Nanobody recognition of a Bacteroidota carrier domain

A helical alanine, small enough to leave its backbone within a partner's reach, marked the binding site on this carrier domain-containing protein from Bacteroidota. Beside it lay a hydrophobic patch bordered by acidic side chains. A nanobody directed at this surface was altered one mutation at a time, and each candidate was compared with the current lead. All structures were computed models, and all outcomes were predicted from them rather than measured.

Target sequence: MTMKNQAIAIKRPLQDQIVNTISWTLNIAPQRLLPYTHFVDDLHLDDLDMMLLIAALENHLDVYLTPEQVASIETIADVTRCFSSN

Starting nanobody: QVQLVESGGGLVQTGGSLRLSCAASGRTFSIKAMGWFRQAPGKEREFVSSIRLSSGRTFYANSVKGRFTISRDNAKNTVYLQMNSLKAEDTAVYYCAAREGGGFFFDNEELFSYWGQGTQVTVSS

Co-folded model of the target and the binder:
């Protein structure tokens, strides 16, 4: 198994957890939460929404992001990237 | 690697208007947002306004909403701050700032990596 195949397999369960947490925390249908979906432009989240979401994910996954990582998050895929790199 | 140059400051009467400009040069393709912060004598620097360059979405401090408008011209790598209905409490040095992170917290000065030298705005009665 190549590194890419292993990373893809790990990311699918993590991405599902992330999507479910976003859906539950923000009351957004999971079908709207595609990897390229933009939190600001597509979902219209504000900073409070993002802080609540990041806190929920950090608590659930026991992984803590830096302020710079949080500031870099624009899409659903960015969340998966940030939580998978630690 | 990014330089910011402000212009347009000056002296204006209460109720008057000014338009600030900030031109970015250098590696400007890496910048995702630009904004304005201000510092009055003896006070901490505070957020005024910011704009996400890709979408044009704007953010304002409560104290300036309805009076100030931020806009962008991506072809010129320039942002503008139109300041209307100016008050004495708007007197400050206004700083242009830019950041590479395009996500959230567009009012947090710690996330802005590039800063101009500032331009003085003085509002007199």
């Amino acid at each position: 198994m190549t590194m890419k195949n292993q990373a893809i397999a790990i990311k699918r369960p993590l991405q599902d957890q992330i999507v479910n947490t976003i859906s539950w925390t923000l009351n957004i249908a999971p079908q709207r939460l595609l990897p390229y979906t933009h939190f600001v432009d597509d979902l219209h989240l504000d900073d409070l929404d993002m802080m609540l979401l990041i806190a929920a994910l950090e608590n659930h996954l026991d992984v803590y992001l830096t302020p710079e990582q949080v500031a870099s998050i624009e899409t659903i895929a960015d969340v998966t990237r940030c939580f998978s790199s630690n | 690697q990014v330089q910011l140059v402000e212009s347009g400051g000056g002296l204006v009467q209460t109720g008057g208007s000014l338009r600030l400009s900030c031109a970015a040069s250098g590696r400007t393709f890496s910048i995702k947002a630009m904004g304005w912060f201000r510092q009055a004598p003896g006070k901490e620097r505070e957020f005024v306004s910011s704009i996400r360059l890709s979408s044009g979405r704007t953010f304002y401090a409560n104290s300036v909403k309805g009076r100030f408008t931020i806009s962008r011209d991506n072809a010129k790598n320039t942002v503008y701050l139109q300041m209307n209905s100016l008050k004495a409490e708007d007197t400050a040095v206004y700083y242009c700032a830019a950041r590479e992170g395009g996500g959230f917290f567009f009012d947090n000065e710690e996330l802005f990596s590039y800063w101009g030298q500032g331009t003085q705005v003085t509002v007199s009665s």

Residues are numbered sequentially along each chain, without an antibody numbering scheme. At the start, the nanobody's third complementarity-determining loop, CDR3, laid Phe104 and Phe105 on the hydrophobic patch and met the alanine, target Ala71, through Gly103 and Leu111. Lys32 in CDR1 and Arg52 in CDR2 paired with the acidic border, while Arg57, also in CDR2, lay against target Val40.

1. Gly103Tyr placed an aromatic ring on a CDR3 residue whose backbone hydrogen-bonded to that of target Ala71. The variant's engagement with the target likely faded, and the starting design remained the current lead. The candidate could not be placed reliably on the target. A ring may have crowded the close approach of the two backbones, or the loop may have needed glycine's flexibility.

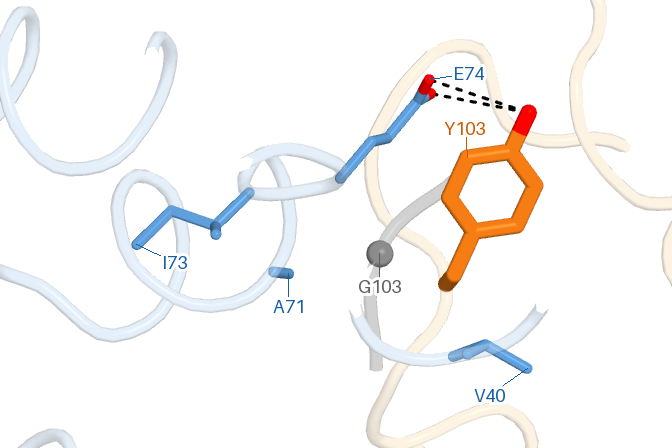
Gly103Tyr is shown with the old residue in gray, the new side chain in orange, and target Val40, Ala71, Ile73 and Glu74 in blue. In every panel, a dashed line is a polar contact in that particular model; only those that persist from model to model count as bonds in the text.

2. Gly103Val put a smaller, branched side chain at the same backbone contact with target Ala71. Set against the current lead, the variant was a weaker binder in the prediction. It too lacked a dependable binding geometry, which suggested that the difficulty lay in giving up glycine, whose backbone can adopt angles unfavorable to other residues.

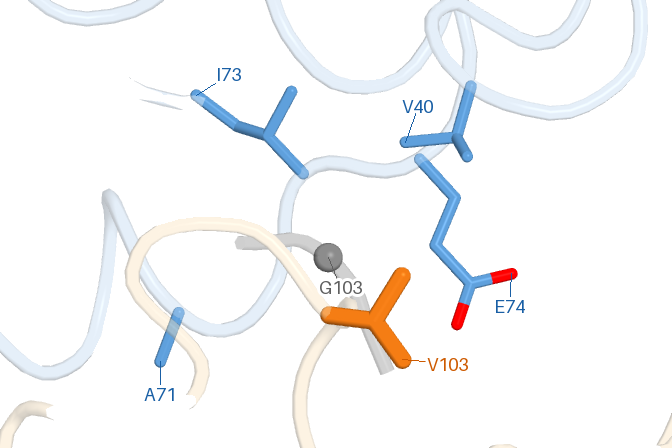
Gly103Val is shown with target Val40, Ala71, Ile73 and Glu74.

3. Phe105His changed a CDR3 residue that rested against target Asp47, Met51 and Val70 and hydrogen-bonded to Asp47 through its backbone. The variant was predicted to bind the target worse. Its contacts could not be assigned with confidence. Histidine keeps a flat ring but is smaller and more polar, probably a poorer match for methionine and valine.

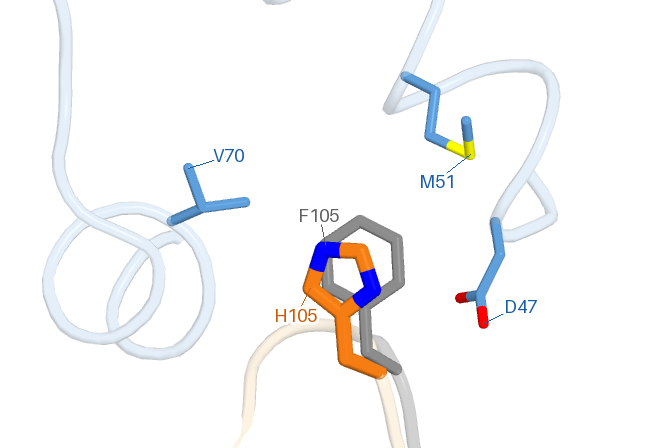
Phe105His is shown with target Asp47, Met51 and Val70.

4. Leu111Ile moved the branch point of a CDR3 side chain that lay against target Ala71. In silico, the variant's affinity declined relative to the current lead. No reliable arrangement of the complex emerged. Since the two residues are isomers of similar hydrophobicity, shape was the likely cause.

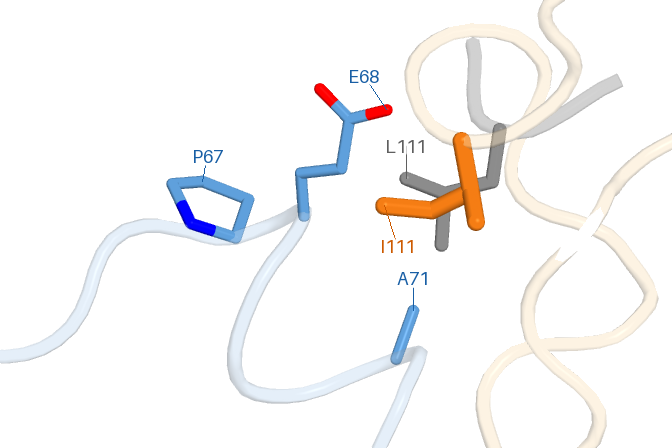
Leu111Ile is shown with target Pro67, Glu68 and Ala71.

5. Arg52His shortened a CDR2 residue that hydrogen-bonded to target His38 and formed salt bridges with target Asp41 and Glu74. The variant's engagement with the target likely intensified, and it became the current lead. His52 only grazed Glu74, and nanobody Lys32 lost its own salt bridge to that residue, while nanobody Phe105 gained contact with target Met50. These changes did not readily explain the gain. Exposed salt bridges often contribute little once the cost of shedding water is paid, and releasing them may have let CDR3 settle better.

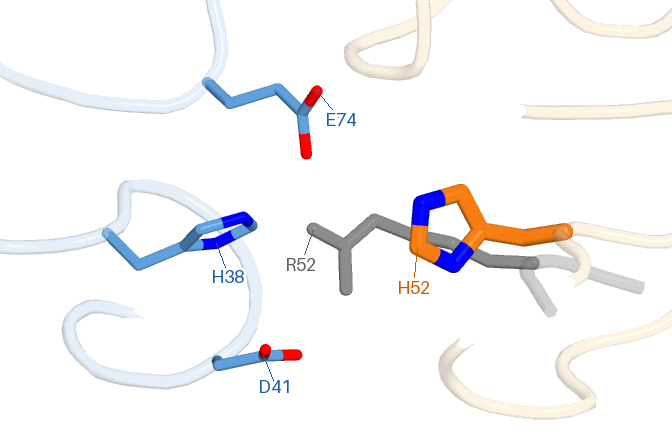
Arg52His is shown with target His38, Asp41 and Glu74.

6. Phe104Tyr added a hydroxyl to the CDR3 ring nestled among target Phe39, Val40, Leu45, Asp46, Asp47 and Met50. Set against the current lead, which now carried His52, the variant was a far weaker predicted binder. Its position on the target was uncertain. A snug, largely nonpolar pocket would plausibly resist both the added length and the burial of a polar group.

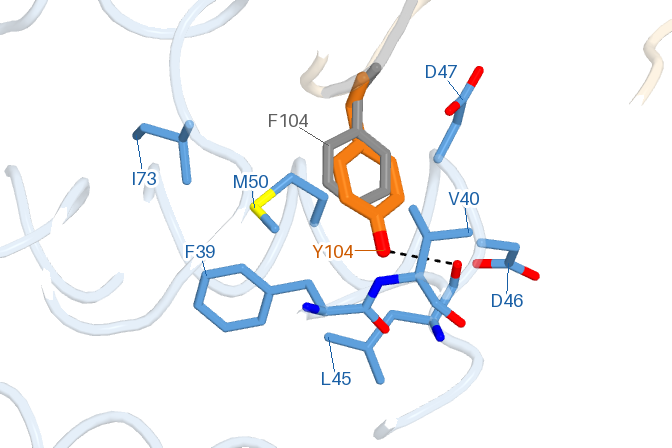
Phe104Tyr is shown with target residues including Phe39, Val40, Leu45 and Met50.

7. Gly102Ser gave a small polar side chain to a CDR3 glycine that, in the current lead, shared a backbone hydrogen bond with target Ala71. The variant was expected to bind the target far worse. The models offered no trustworthy placement. Such a cost for so small an addition suggested that the loop needed glycine's compactness or backbone freedom here.

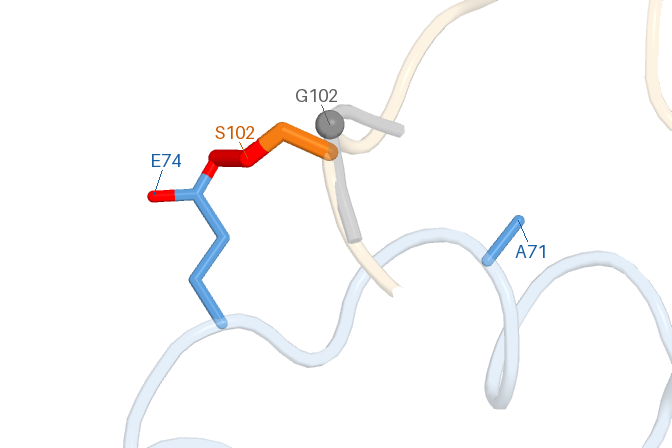
Gly102Ser is shown with target Ala71 and Glu74.

8. Phe105Leu replaced the nanobody ring that now covered target Asp47, Met50, Met51 and Val70, beside its backbone hydrogen bond to Asp47. In silico, the variant's affinity declined sharply relative to the current lead. The new contacts remained unresolved. Hydrophobicity alone was apparently insufficient, perhaps because leucine lacks the broad aromatic face that methionine side chains often favor.

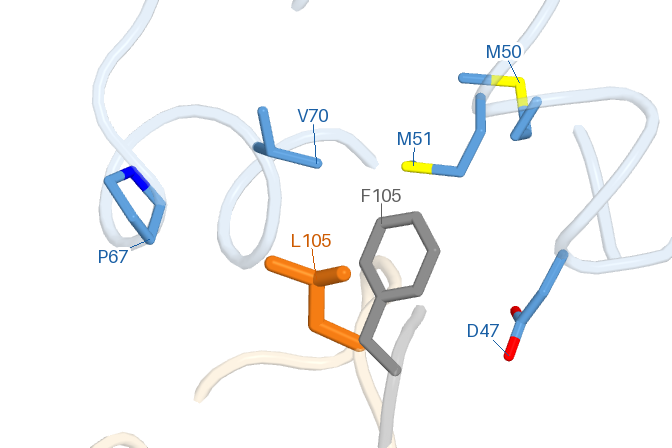
Phe105Leu is shown with target Asp47, Met50, Met51, Pro67 and Val70.

9. Leu111Asn introduced an amide where the nanobody's leucine leaned on target Pro67 and Ala71. The variant's engagement with the target likely faded a great deal. No well-defined complex was obtained. Proline and alanine side chains offer an amide no hydrogen-bonding partner, and together with the isoleucine result this pointed to a need for both leucine's shape and its nonpolar character.

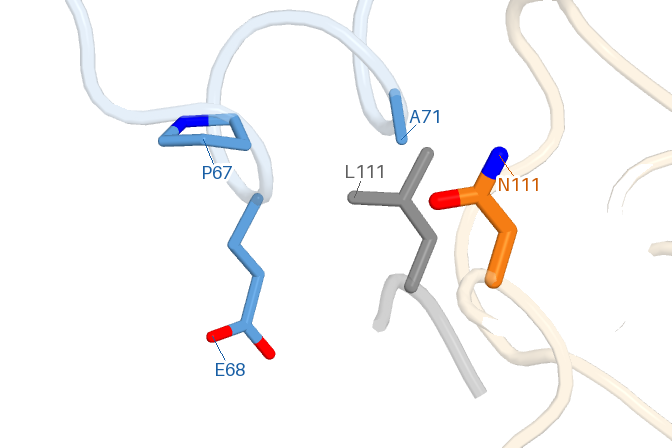
Leu111Asn is shown with target Pro67, Glu68 and Ala71.

10. Phe105Ser exchanged the CDR3 ring lying over target Asp47, Met50, Met51 and Val70 for a short, hydroxyl-bearing side chain. Compared with the current lead, the variant was modeled as a much weaker binder. It found no convincing seat on the target. Serine could in principle retain the backbone hydrogen bond to Asp47, so the missing ring was the more probable cause.

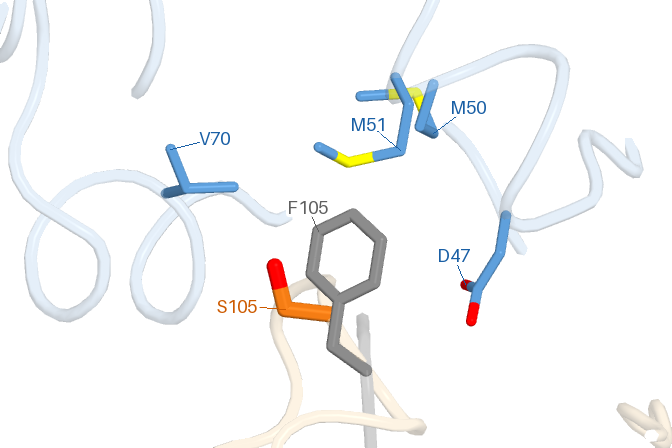
Phe105Ser is shown with target Asp47, Met50, Met51 and Val70.

11. Gly101Asp added a carboxylate to a CDR3 position that only brushed target Ala71 and Ser72. The variant was predicted to bind the target much worse. Its geometry was too uncertain to interpret in detail, although a negative charge may have been unwelcome on this acidic surface, with target Glu68 nearby.

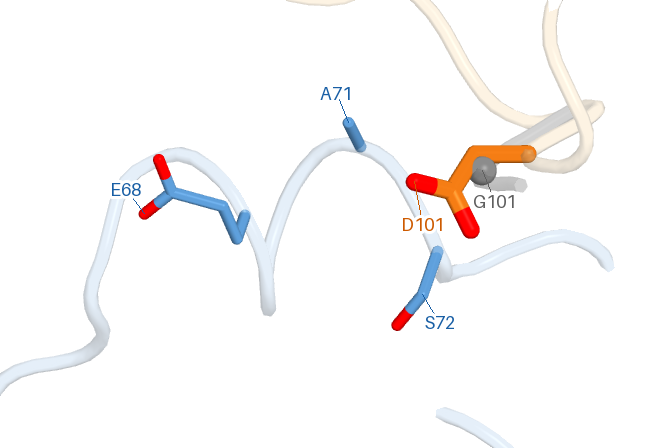
Gly101Asp is shown with target Glu68, Ala71 and Ser72.

12. Arg99Gly removed a long, basic side chain at the start of CDR3 that had only glancing contact with target Ala71. The variant's computed affinity fell far below that of the current lead. It could not be positioned with confidence, and so slight an original contact did not explain the loss. The arginine may have supported the loop's shape or complemented the target's negative charge.

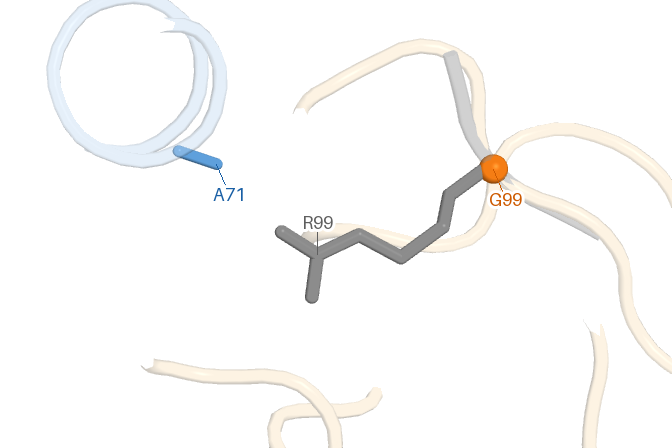
Arg99Gly is shown with target Ala71, the variant being laid onto the earlier design's pose.

13. Gly101Thr placed a neutral, branched side chain where the nanobody's glycine skimmed target Ala71 and Ser72. The variant's engagement with the target likely intensified, and Arg52His+Gly101Thr became the current lead. Thr101 sat closely against both residues, although nanobody Phe105 lost its contact with target Met50. Threonine probably filled spare room at the interface without the charge that aspartate had brought.

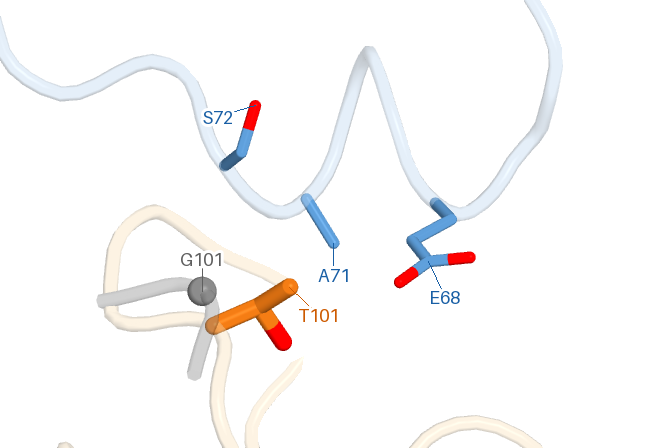
Gly101Thr is shown with target Glu68, Ala71 and Ser72.

14. Phe104Tyr was made again, now alongside Thr101. The nanobody's phenylalanine occupied the pocket of target Phe39, Val40, Leu45, Asp46, Asp47 and Met50, and its backbone hydrogen-bonded to that of target Ala71. Set against the current lead, the variant was predicted to be a far weaker binder. Tyrosine kept the pocket contacts and gained a hydrogen bond to the backbone of Leu45, but the bond to Ala71 disappeared. Accommodating the hydroxyl may have shifted the loop, at a cost the new bond did not repay.

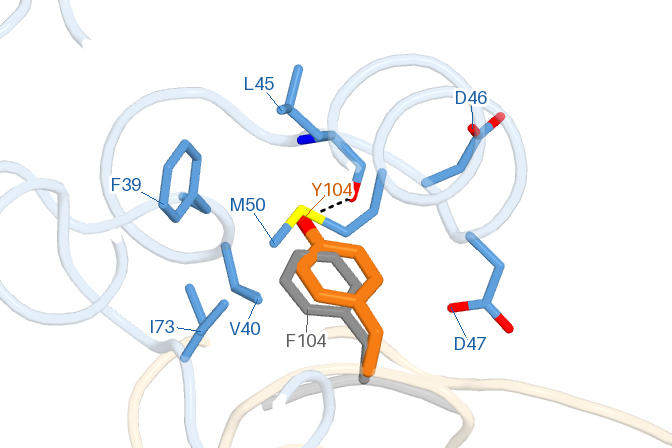
Phe104Tyr is shown with target Phe39, Val40, Leu45, Asp46, Asp47, Met50 and Ile73.

15. Asp107Leu replaced a CDR3 carboxylate that sat near the like charge of target Asp47. The variant was expected to bind the target far worse. Leu107 made no lasting contact with the target, although nanobody Phe105 gained contact with target Ala71 and nanobody Leu111 with target Glu68. The contacts did not account for the decline. Aspartate may have helped shape the loop, or leucine may have been left unfavorably exposed to water.

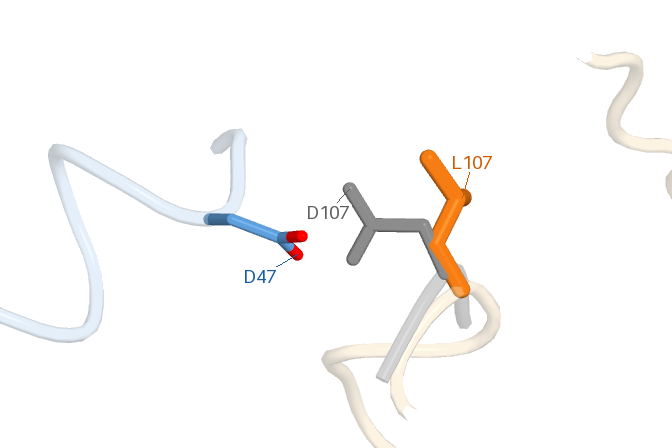
Asp107Leu is shown with target Asp47.

16. Gly102Tyr put a large ring on a CDR3 glycine that by now made only light contact with target Ala71 and Glu74. In silico, the variant's affinity dropped steeply relative to the current lead. No binding mode could be trusted. With serine and tyrosine both disfavored, a need for glycine itself seemed likelier than a problem with either particular side chain.

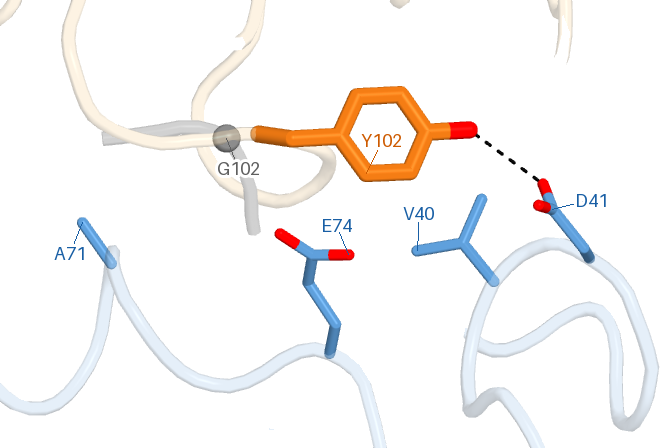
Gly102Tyr is shown with target Val40, Asp41, Ala71 and Glu74.

17. Arg57Ser shortened the CDR2 side chain that lay along target Val40. The variant's engagement with the target likely faded. Ser57 lost that contact and scarcely reached target Asp41, while nanobody His52 gained a hydrogen bond to target Glu74. Serine probably lacked the length to cover the valine, and it offered no positive charge to the acidic border.

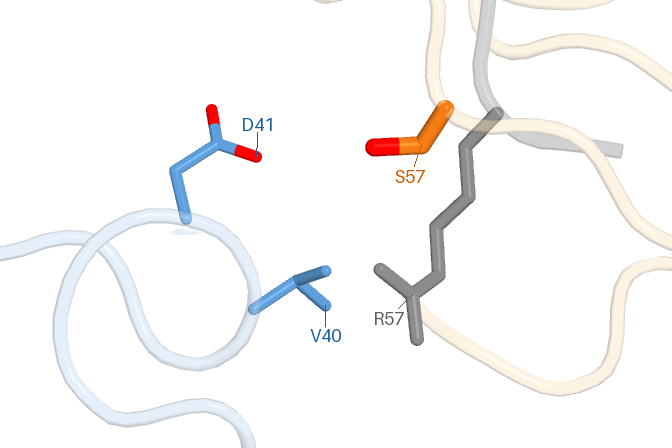
Arg57Ser is shown with target Val40 and Asp41.

18. Phe112Tyr added a hydroxyl to a CDR3 ring that had no persistent contact with the target. Set against the current lead, the variant was a stronger predicted binder, and Arg52His+Gly101Thr+Phe112Tyr took its place. Tyr112 likewise made no regular contact, but nanobody His52 gained a hydrogen bond to target Glu74. The benefit was presumably indirect, perhaps through the positioning of CDR3. The same bond had appeared with Arg57Ser, so it was no guarantee of improvement.

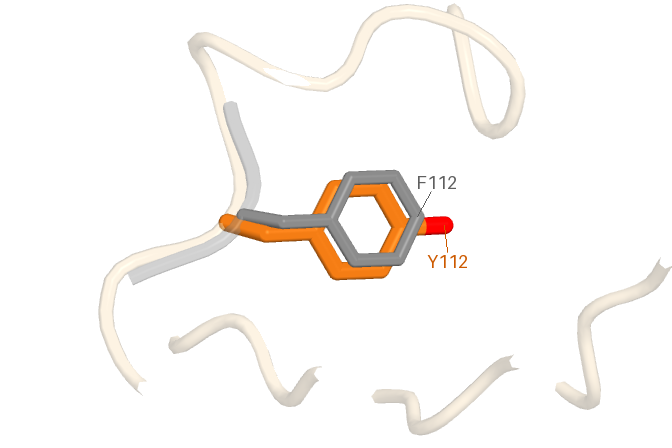
Phe112Tyr is shown with no target residue close enough to be drawn.

19. Arg57Tyr substituted an aromatic ring for the CDR2 arginine, which rested on target Val40 and now also formed a salt bridge with target Asp41. The variant was predicted to bind the target far worse. Tyr57 lay against both residues but could not supply the salt bridge, and nanobody Phe104 lost its backbone hydrogen bond to target Ala71. Taken with the serine result, this suggested that the position needed positive charge as well as reach.

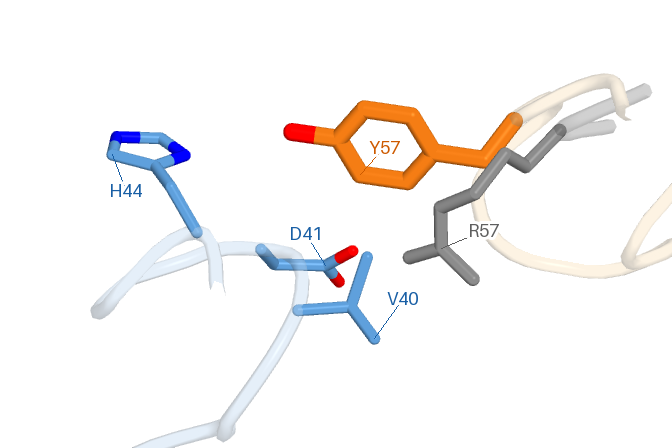
Arg57Tyr is shown with target Val40, Asp41 and His44.

The best design overall was Arg52His+Gly101Thr+Phe112Tyr. It was predicted to bind far better than the starting nanobody, although confidence in its modeled interface was only moderate.

Final nanobody: QVQLVESGGGLVQTGGSLRLSCAASGRTFSIKAMGWFRQAPGKEREFVSSIHLSSGRTFYANSVKGRFTISRDNAKNTVYLQMNSLKAEDTAVYYCAARETGGFFFDNEELYSYWGQGTQVTVSS

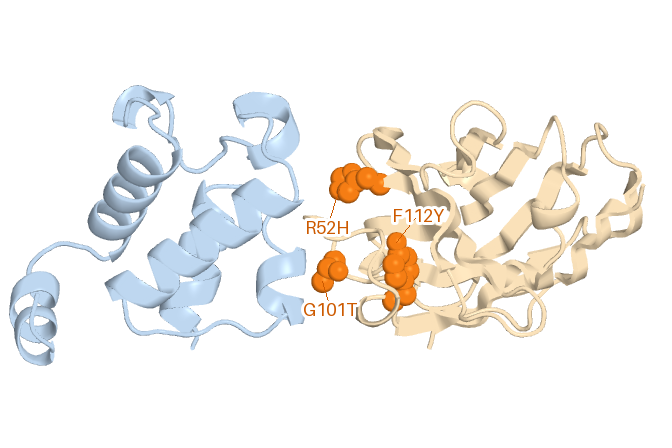
The whole final complex is shown with the target in pale blue, the nanobody in pale orange, and the side chains that differ from the start as orange spheres.

Against this target, the predictions favored an interface carried by CDR3, with phenylalanine at both 104 and 105. Phe104 filled the pocket around target Phe39, Val40, Leu45 and Met50, while Phe105 covered target Asp47, Met51 and Val70. Around target Ala71, they favored glycines at binder positions 102 and 103, apparently to let the backbones meet, together with a small, neutral threonine at 101 and leucine at 111. At the acidic border, the preferred binder residues were arginine at 57, spanning target Val40 and Asp41, and histidine at 52, hydrogen-bonded to target Glu74. The binder's Arg99, Asp107 and Tyr112 were also preferred, for reasons their direct contacts did not reveal.

The binder changes to avoid, by the same predictions, were a hydroxyl on the ring at 104, a smaller or more polar residue at 105, side chains at 102 or 103, negative charge at 101, altered branching or polarity at 111, and loss of the long, basic side chain at 57. An added hydrogen bond or the removal of an apparent charge repulsion was not enough to make a candidate better. The favored designs kept the paired phenylalanines and the glycines before them intact, and gained from changes around that core.